Student: What is the starting design, and how does it sit on its target, a bacterial CopG family transcriptional regulator?

Target: MDQQITLTLSEAALQRASNLAGVVSRPIEKILADALEYALPDIGSEVLPAVATLSNDEVVALAQARMNAKEDAQLSELLERQQAGALTNGDRATLNNLFQAYLRLWLRQSEALAEAVKRGLRESLSSVA

Starting nanobody: QVQLVESGGGSVQAGGSLRLSCAASGYTLSTAATAWFRQAPGKGDERVAVIFSLMNYLNYADSVKGRFTISQDNAKNTVYLQMNSLKPEDTALYYCASRDFGSFNPGSVNWGQGTQVTVSS

Predicted complex (target, then binder):
Amino acid sequence: MDQQITLTLSEAALQRASNLAGVVSRPIEKILADALEYALPDIGSEVLPAVATLSNDEVVALAQARMNAKEDAQLSELLERQQAGALTNGDRATLNNLFQAYLRLWLRQSEALAEAVKRGLRESLSSVA
Amino acid sequence: QVQLVESGGGSVQAGGSLRLSCAASGYTLSTAATAWFRQAPGKGDERVAVIFSLMNYLNYADSVKGRFTISQDNAKNTVYLQMNSLKPEDTALYYCASRDFGSFNPGSVNWGQGTQVTVSS
Repeated sequence: MDQQITLTLSEAALQRASNLAGVVSRPIEKILADALEYALPDIGSEVLPAVATLSNDEVVALAQARMNAKEDAQLSELLERQQAGALTNGDRATLNNLFQAYLRLWLRQSEALAEAVKRGLRESLSSVA
Repeated sequence: QVQLVESGGGSVQAGGSLRLSCAASGYTLSTAATAWFRQAPGKGDERVAVIFSLMNYLNYADSVKGRFTISQDNAKNTVYLQMNSLKPEDTALYYCASRDFGSFNPGSVNWGQGTQVTVSS
């Protein structure tokens, strides 16, 4: 069910939304709503198989899963830029997206670790792999 | 050696409070993302709270917002979870995990063994 909220936006944000609304002949409210849905992470609505349904090999692999190496390097580079005061606004959006992806990975890993312990595939949560 | 050790779990009556600690050795939590997770019987794991000071990031699960507070003491290299107004639904194995972003070679995610929290009505 759709809900309504009231927002206060900067003059620059309103101008950008107004310009786009004019170009594509859409109401400014729809432009803003679409932008928010695009920018917001889709947390908690992902449809992933329950960890309990995975094979033993899949559970172990998931418990050891790491962020994609390219994304991991990009995340690390962006954090270095932030510490150096050199992060651009575009970089900031990319950094936030990569960090949210990393948080989702942590949740899946935690589920897989717990399942691995439950199945006897791993002695404890803190065992070194 | 790199280790995370949780402490502070136990049994408490509903409405009570507990403070969990996640103490790190072998690396510095000030440059790490650290999260508390919990696992309750019959439910999937839940990410309860996250702290990552390099991004000024704090986040809580809706189920604990307003009742739990995550914090970090860099001098003690420890992340805390202050749990107030506890409910029986908060009964779970609580464990912490961290990923250090301060090294040139990003390390593996480090996980603790967990500490049991039991809330009776």

Tutor: The structures and binding effects here are all predictions, not measurements. Numbering is sequential along each chain rather than by an antibody scheme. The binder lies across target helices: its CDR loops cover target L79, F99, Y102 and W106, while its framework residues F37, D45 and W111 gather around target S110. The best design so far is our baseline.

Student: What about A to F at position 33 with Y to N at 57?

Tutor: Binder A33 in CDR1 touches target F99 and W106; binder Y57 in CDR2 meets target F99 and L103 and hydrogen-bonds to Q100. The variant is computed to be unfavorable. No reliable pose emerges, so crowding or lost aromatic packing is only a guess.

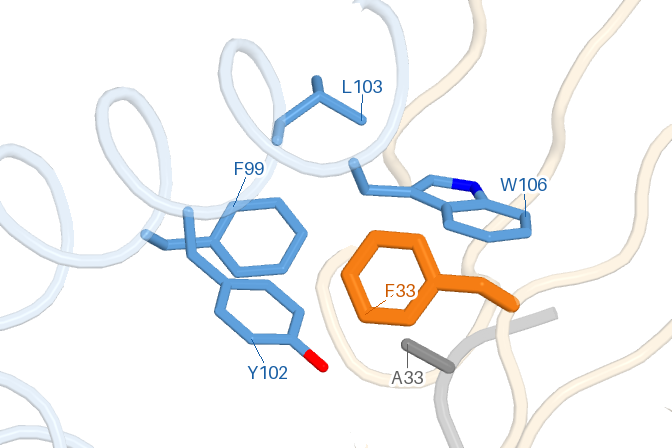
A to F at position 33 near target F99 and W106, with the old side chain gray, the new orange and target residues blue. Here and below, any dashes link polar atoms that lie close in one sampled model; the description keeps to bonds found in a majority of the models.

Student: And F to Y at position 52 with F to L at 101?

Tutor: Binder F52 rests on target L79 and F99, and binder F101, in CDR3, on target L75, L79 and Y102. This pair is computed to be unfavorable, with uncertain placement. An added hydroxyl or a lost ring may suit this greasy patch poorly.

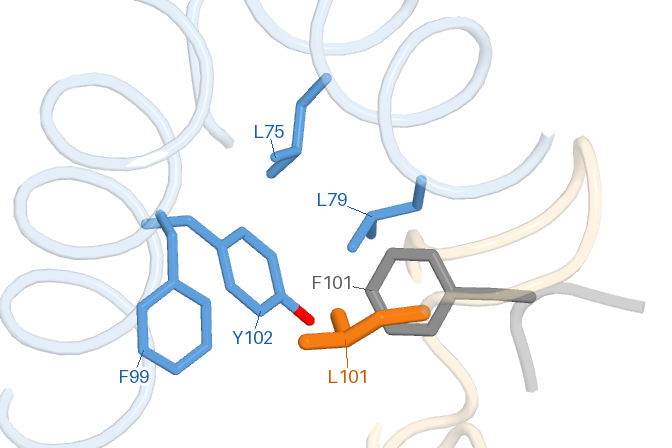
F to L at position 101, near target L75, L79 and Y102.

Student: Suppose we make V to Y at position 50, S to Y at 98 and V to Y at 109?

Tutor: Binder V50 contacts target L103; binder V109 leans on target W106, which binder S98 only grazes. The combination is computed to be unfavorable. Three tyrosines may be too bulky, though there is no dependable pose to check.

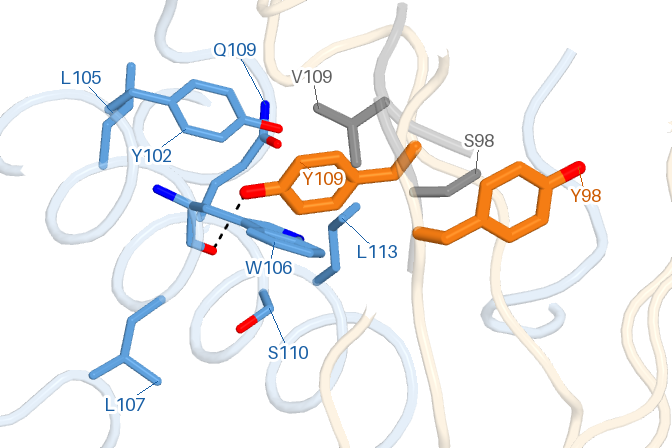
V to Y at position 109 and S to Y at 98, around target W106 and Q109.

Student: How about M to K at position 55 with P to L at 106?

Tutor: Binder M55 nestles among target L79, L95, N96 and F99, while binder P106 skims target D72. The result is computed to be strongly unfavorable. Its geometry is unresolved, but burying a charge among mostly nonpolar residues could be costly.

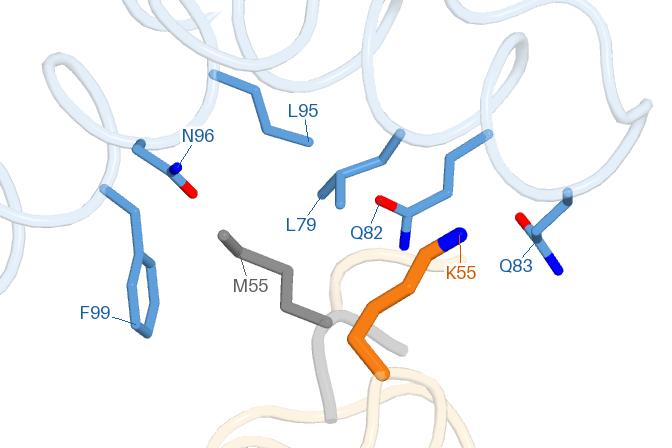
M to K at position 55, overlaid on the baseline pose beside target L79, L95 and F99.

Student: What happens with R to K at position 99 and V to F at 109?

Tutor: Binder R99 forms a salt bridge with target D72 and hydrogen-bonds to Y102; both binder residues touch target W106. This variant is computed to be favorable and becomes the baseline. The binder repositions, with its K99 keeping target W106 and hydrogen-bonding to Q109, and its F109 spanning target W106, Q109, S110 and L113. The ring plausibly covers this helix better than valine, though neither edit is isolated.

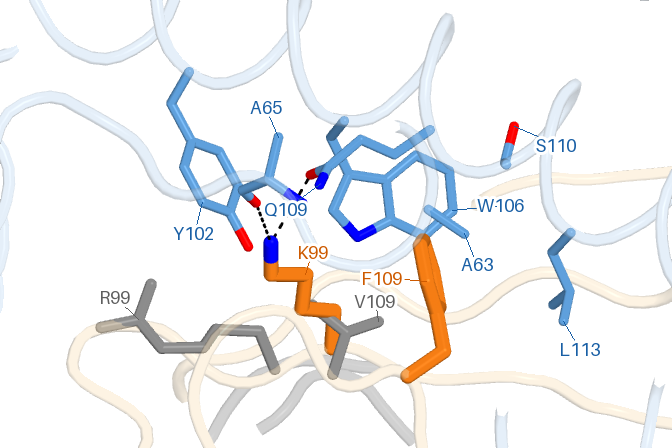
V to F at position 109 and R to K at 99, with target W106, Q109 and L113.

Student: Then F to Q at position 101 with G to W at 107?

Tutor: Binder F101 now lies against target L75 and Y102, and binder G107 brushes the target loop from A63 to R66. Together the edits are computed to be strongly unfavorable. In an altered pose, binder W107 reaches target Q64 and R66, but binder Q101 scarcely meets target L79. Lost nonpolar packing probably outweighs the new loop contacts.

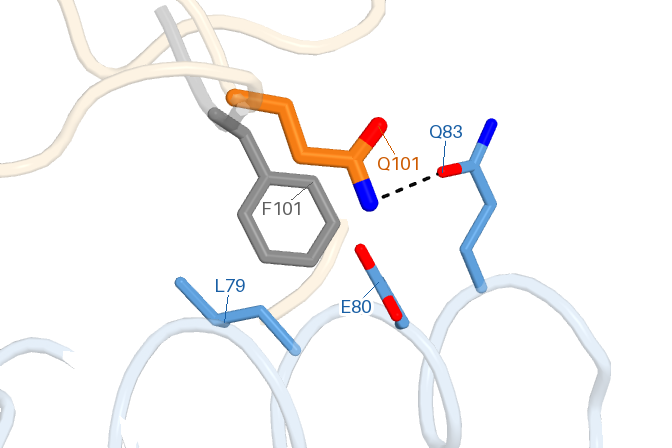
F to Q at position 101 near target L79 and Q83, with the baseline overlaid on the variant's pose.

Student: What of A to L at position 33, D to R at 100 and F to P at 101?

Tutor: Binder A33 touches target W106, binder D100 grazes target Y102, and binder F101 meets target L75 and Y102. The trio is computed to be favorable and is carried forward. Binder L33 packs against target Y102 and W106, with backbone hydrogen bonds to both. Binder P101 fits against target L75, S76, L79 and Y102, while binder R100 stays peripheral. Leucine and compact proline may match this nonpolar surface more closely.

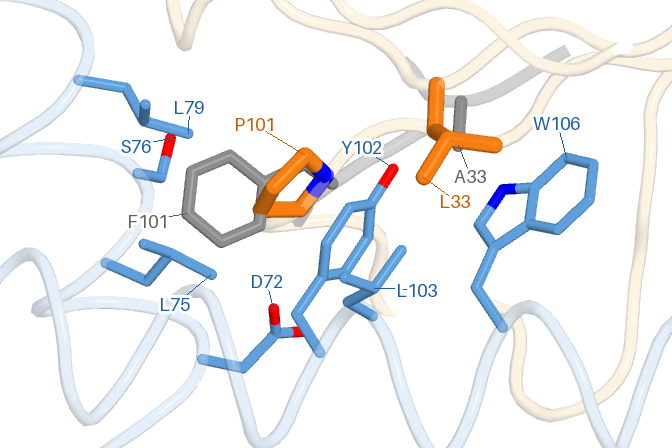
F to P at position 101 and A to L at 33, with target L75, L79, Y102 and W106.

Student: And P to F at position 101, G to L at 102 and G to D at 107?

Tutor: Binder P101 holds that patch, binder G102 hydrogen-bonds through its backbone to target D72, and binder G107 skims target A63 and Q109. This set is computed to be strongly unfavorable. Binder F101 retains only target L79 and Y102, and the other two make no lasting contact. The loop's shape may depend on proline and glycine.

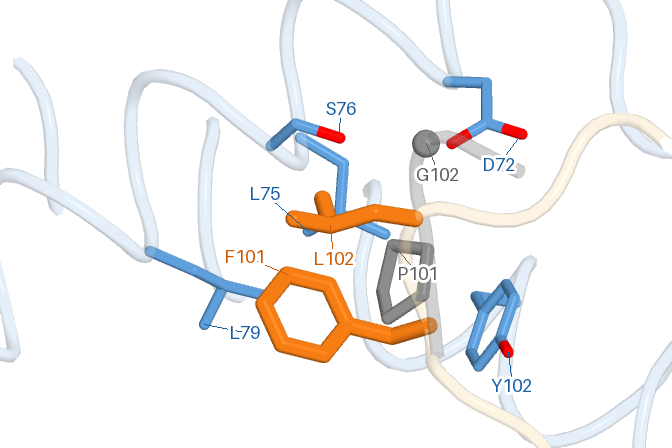
P to F at position 101 and G to L at 102, near target D72, L79 and Y102.

Student: How do N to R at position 105 and S to G at 108 fare?

Tutor: Neither old residue touches the target consistently. The pair is computed to be favorable and joins the baseline. Binder R105 remains unengaged and binder G108 only brushes target A63 and Q64. Elsewhere, binder F37 gains target L113 and A114, while binder R47 loses a salt bridge to target E111. The contacts do not clearly explain the gain.

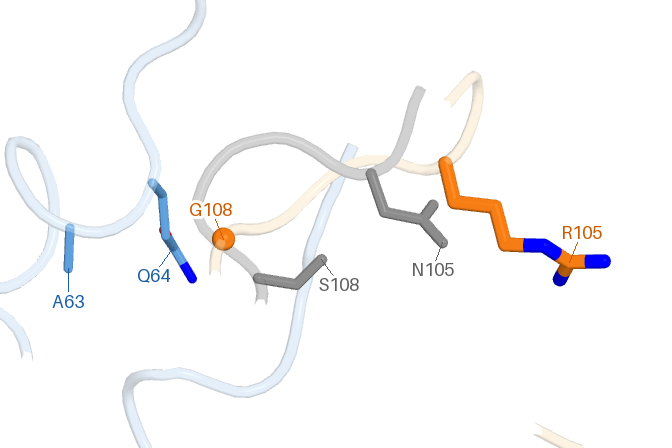
S to G at position 108 and N to R at 105, with target A63 and Q64.

Student: What about N to G at position 56 with G to M at 107?

Tutor: Binder N56 has no stable partner, and binder G107 grazes target Q64. These edits are computed to be unfavorable. Binder G56 stays free and binder M107 just reaches target S127. Backbone hydrogen bonds rearrange at binder K99 and R100, but the cause is unclear.

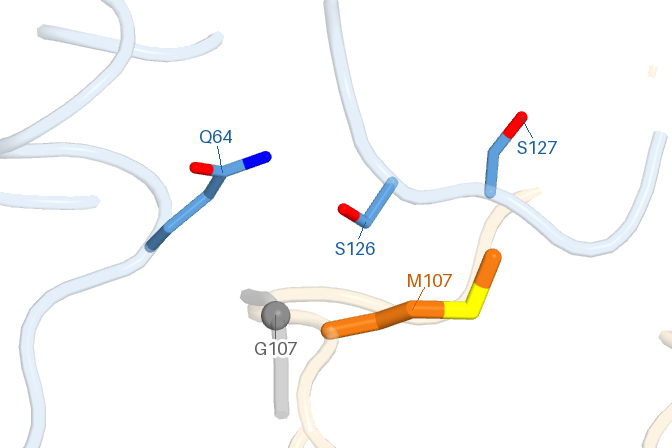
G to M at position 107, near target Q64 and S127.

Student: And F to S at position 52 with N to G at 56?

Tutor: Binder F52 touches target L79 and F99; binder N56 is unengaged. The variant is computed to be neutral, so the baseline stands. Binder S52 keeps contact with target F99, suggesting that the ring is dispensable here.

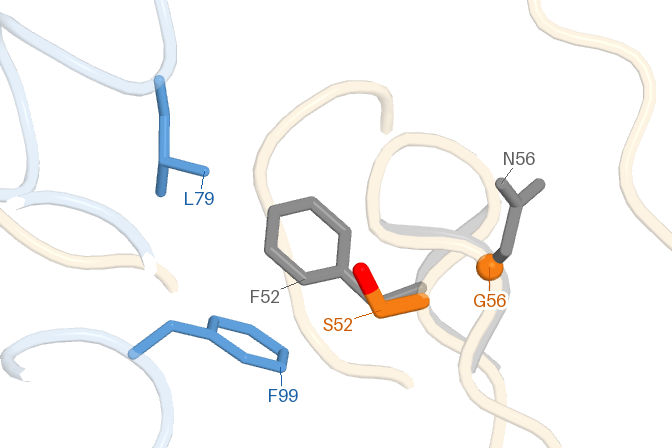
F to S at position 52 and N to G at 56, with target L79 and F99.

Student: Suppose those two come with S to N at position 103?

Tutor: The backbone of binder S103 hydrogen-bonds to target R66. This too is computed to be neutral and is not kept. Binder N103 also bonds to target R66, so one polar contact seemingly replaces another.

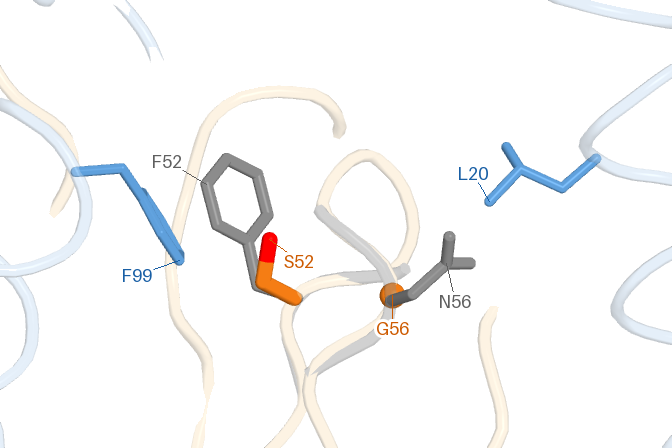
F to S at position 52 and N to G at 56 near target L20 and F99, with the baseline overlaid on the variant's pose.

Student: What about L to F at position 29 with G to M at 107?

Tutor: Binder L29 has no steady partner, and binder G107 lightly touches target Q64. The effect is computed to be neutral, leaving the baseline unchanged. Binder F29 stays unengaged and binder M107 merely skims target V128, so probably neither adds useful packing.

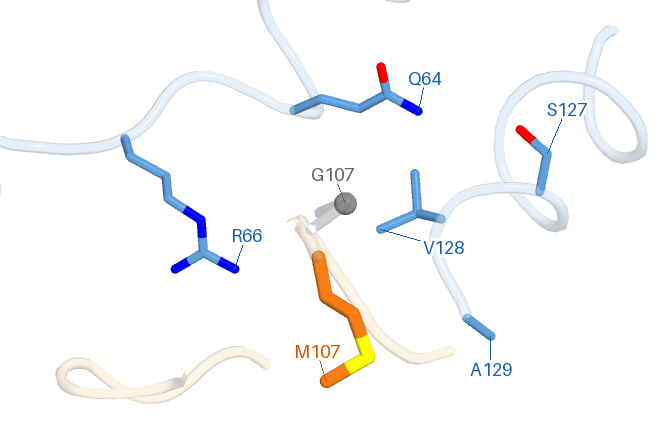
G to M at position 107, with target Q64 and V128.

Student: And L to R at position 33, L to A at 54 and R to G at 100?

Tutor: Binder L33 sits against target Y102, L103 and W106, and binder L54 against target L79, Q82 and Q83. The backbone of binder R100 bonds to target Y102. This variant is computed to be strongly unfavorable and lacks a trustworthy pose. Buried charge, reduced packing and a looser backbone could each contribute.

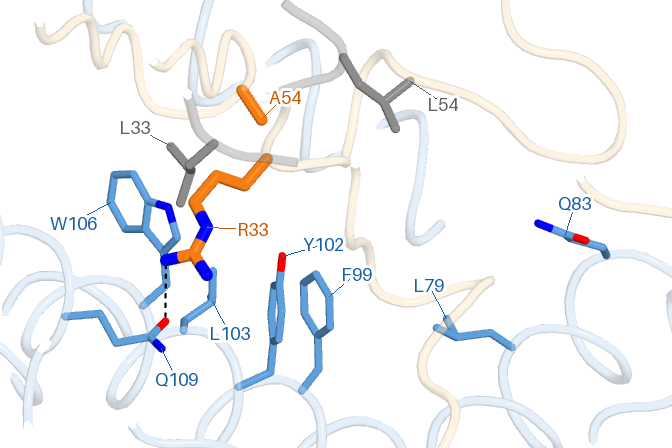
L to R at position 33 and L to A at 54, near target L79, Y102 and W106.

Student: How about F to A at position 52 with F to K at 109?

Tutor: Binder F52 meets target L79 and F99, while binder F109 covers target W106, Q109, S110 and L113. The pair is computed to be strongly unfavorable. The binder moves: its A52 retains target F99, but its K109 only brushes target S126 and V128, and its F37 loses target S110, L113 and A114. Since serine is tolerated at 52, the lysine is the likelier cause.

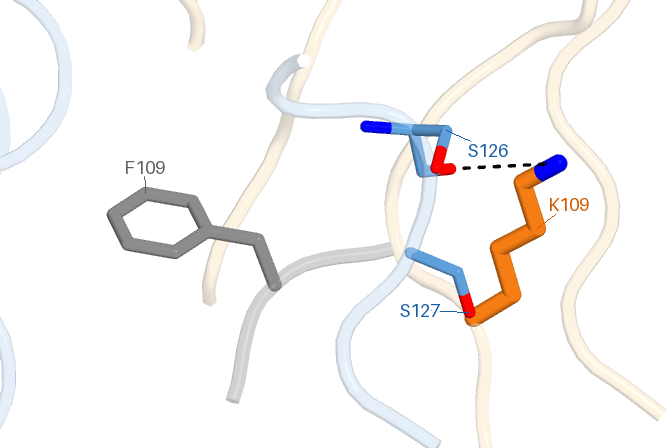
F to K at position 109 near target S126 and S127, with the baseline overlaid on the variant's pose.

Student: Which design comes out best overall?

Tutor: The baseline carrying binder L33, K99, R100, P101, R105, G108 and F109, which is computed to be strongly favorable relative to the start, with a confidently modelled interface.

Final nanobody: QVQLVESGGGSVQAGGSLRLSCAASGYTLSTALTAWFRQAPGKGDERVAVIFSLMNYLNYADSVKGRFTISQDNAKNTVYLQMNSLKPEDTALYYCASKRPGSFRPGGFNWGQGTQVTVSS

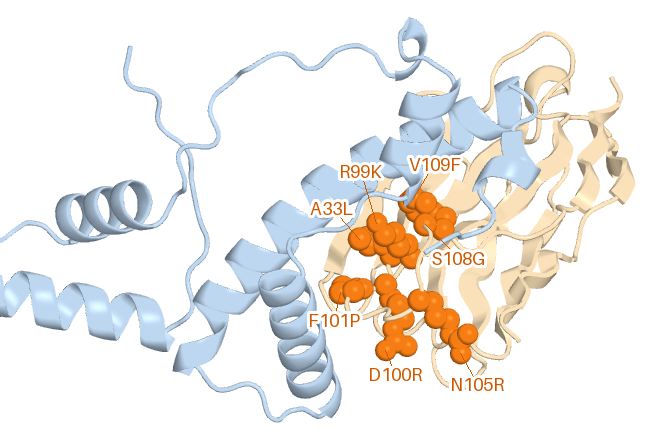
The whole final complex, with the target pale blue, the binder pale orange and side chains that differ from the start as orange spheres.

Student: So what does this target want from a binder?

Tutor: The predictions favor nonpolar side chains fitted to its helices: leucine at binder 33 against target Y102, L103 and W106, proline at binder 101 against target L75 and L79, and phenylalanine at binder 109 along target W106 to L113. Binder F37, L54 and M55 extend that packing. Hydrogen bonds complement it, from binder K99 to target Q109 and from the CDR3 backbone to target R66 and D72. Binder 52 can be small.

Because the edits come in groups, individual preferences remain inferences. Still, the predictions favor avoiding charge at binder 33, 55 and 109, a polar side chain at 101, and bulk in place of glycine at 102.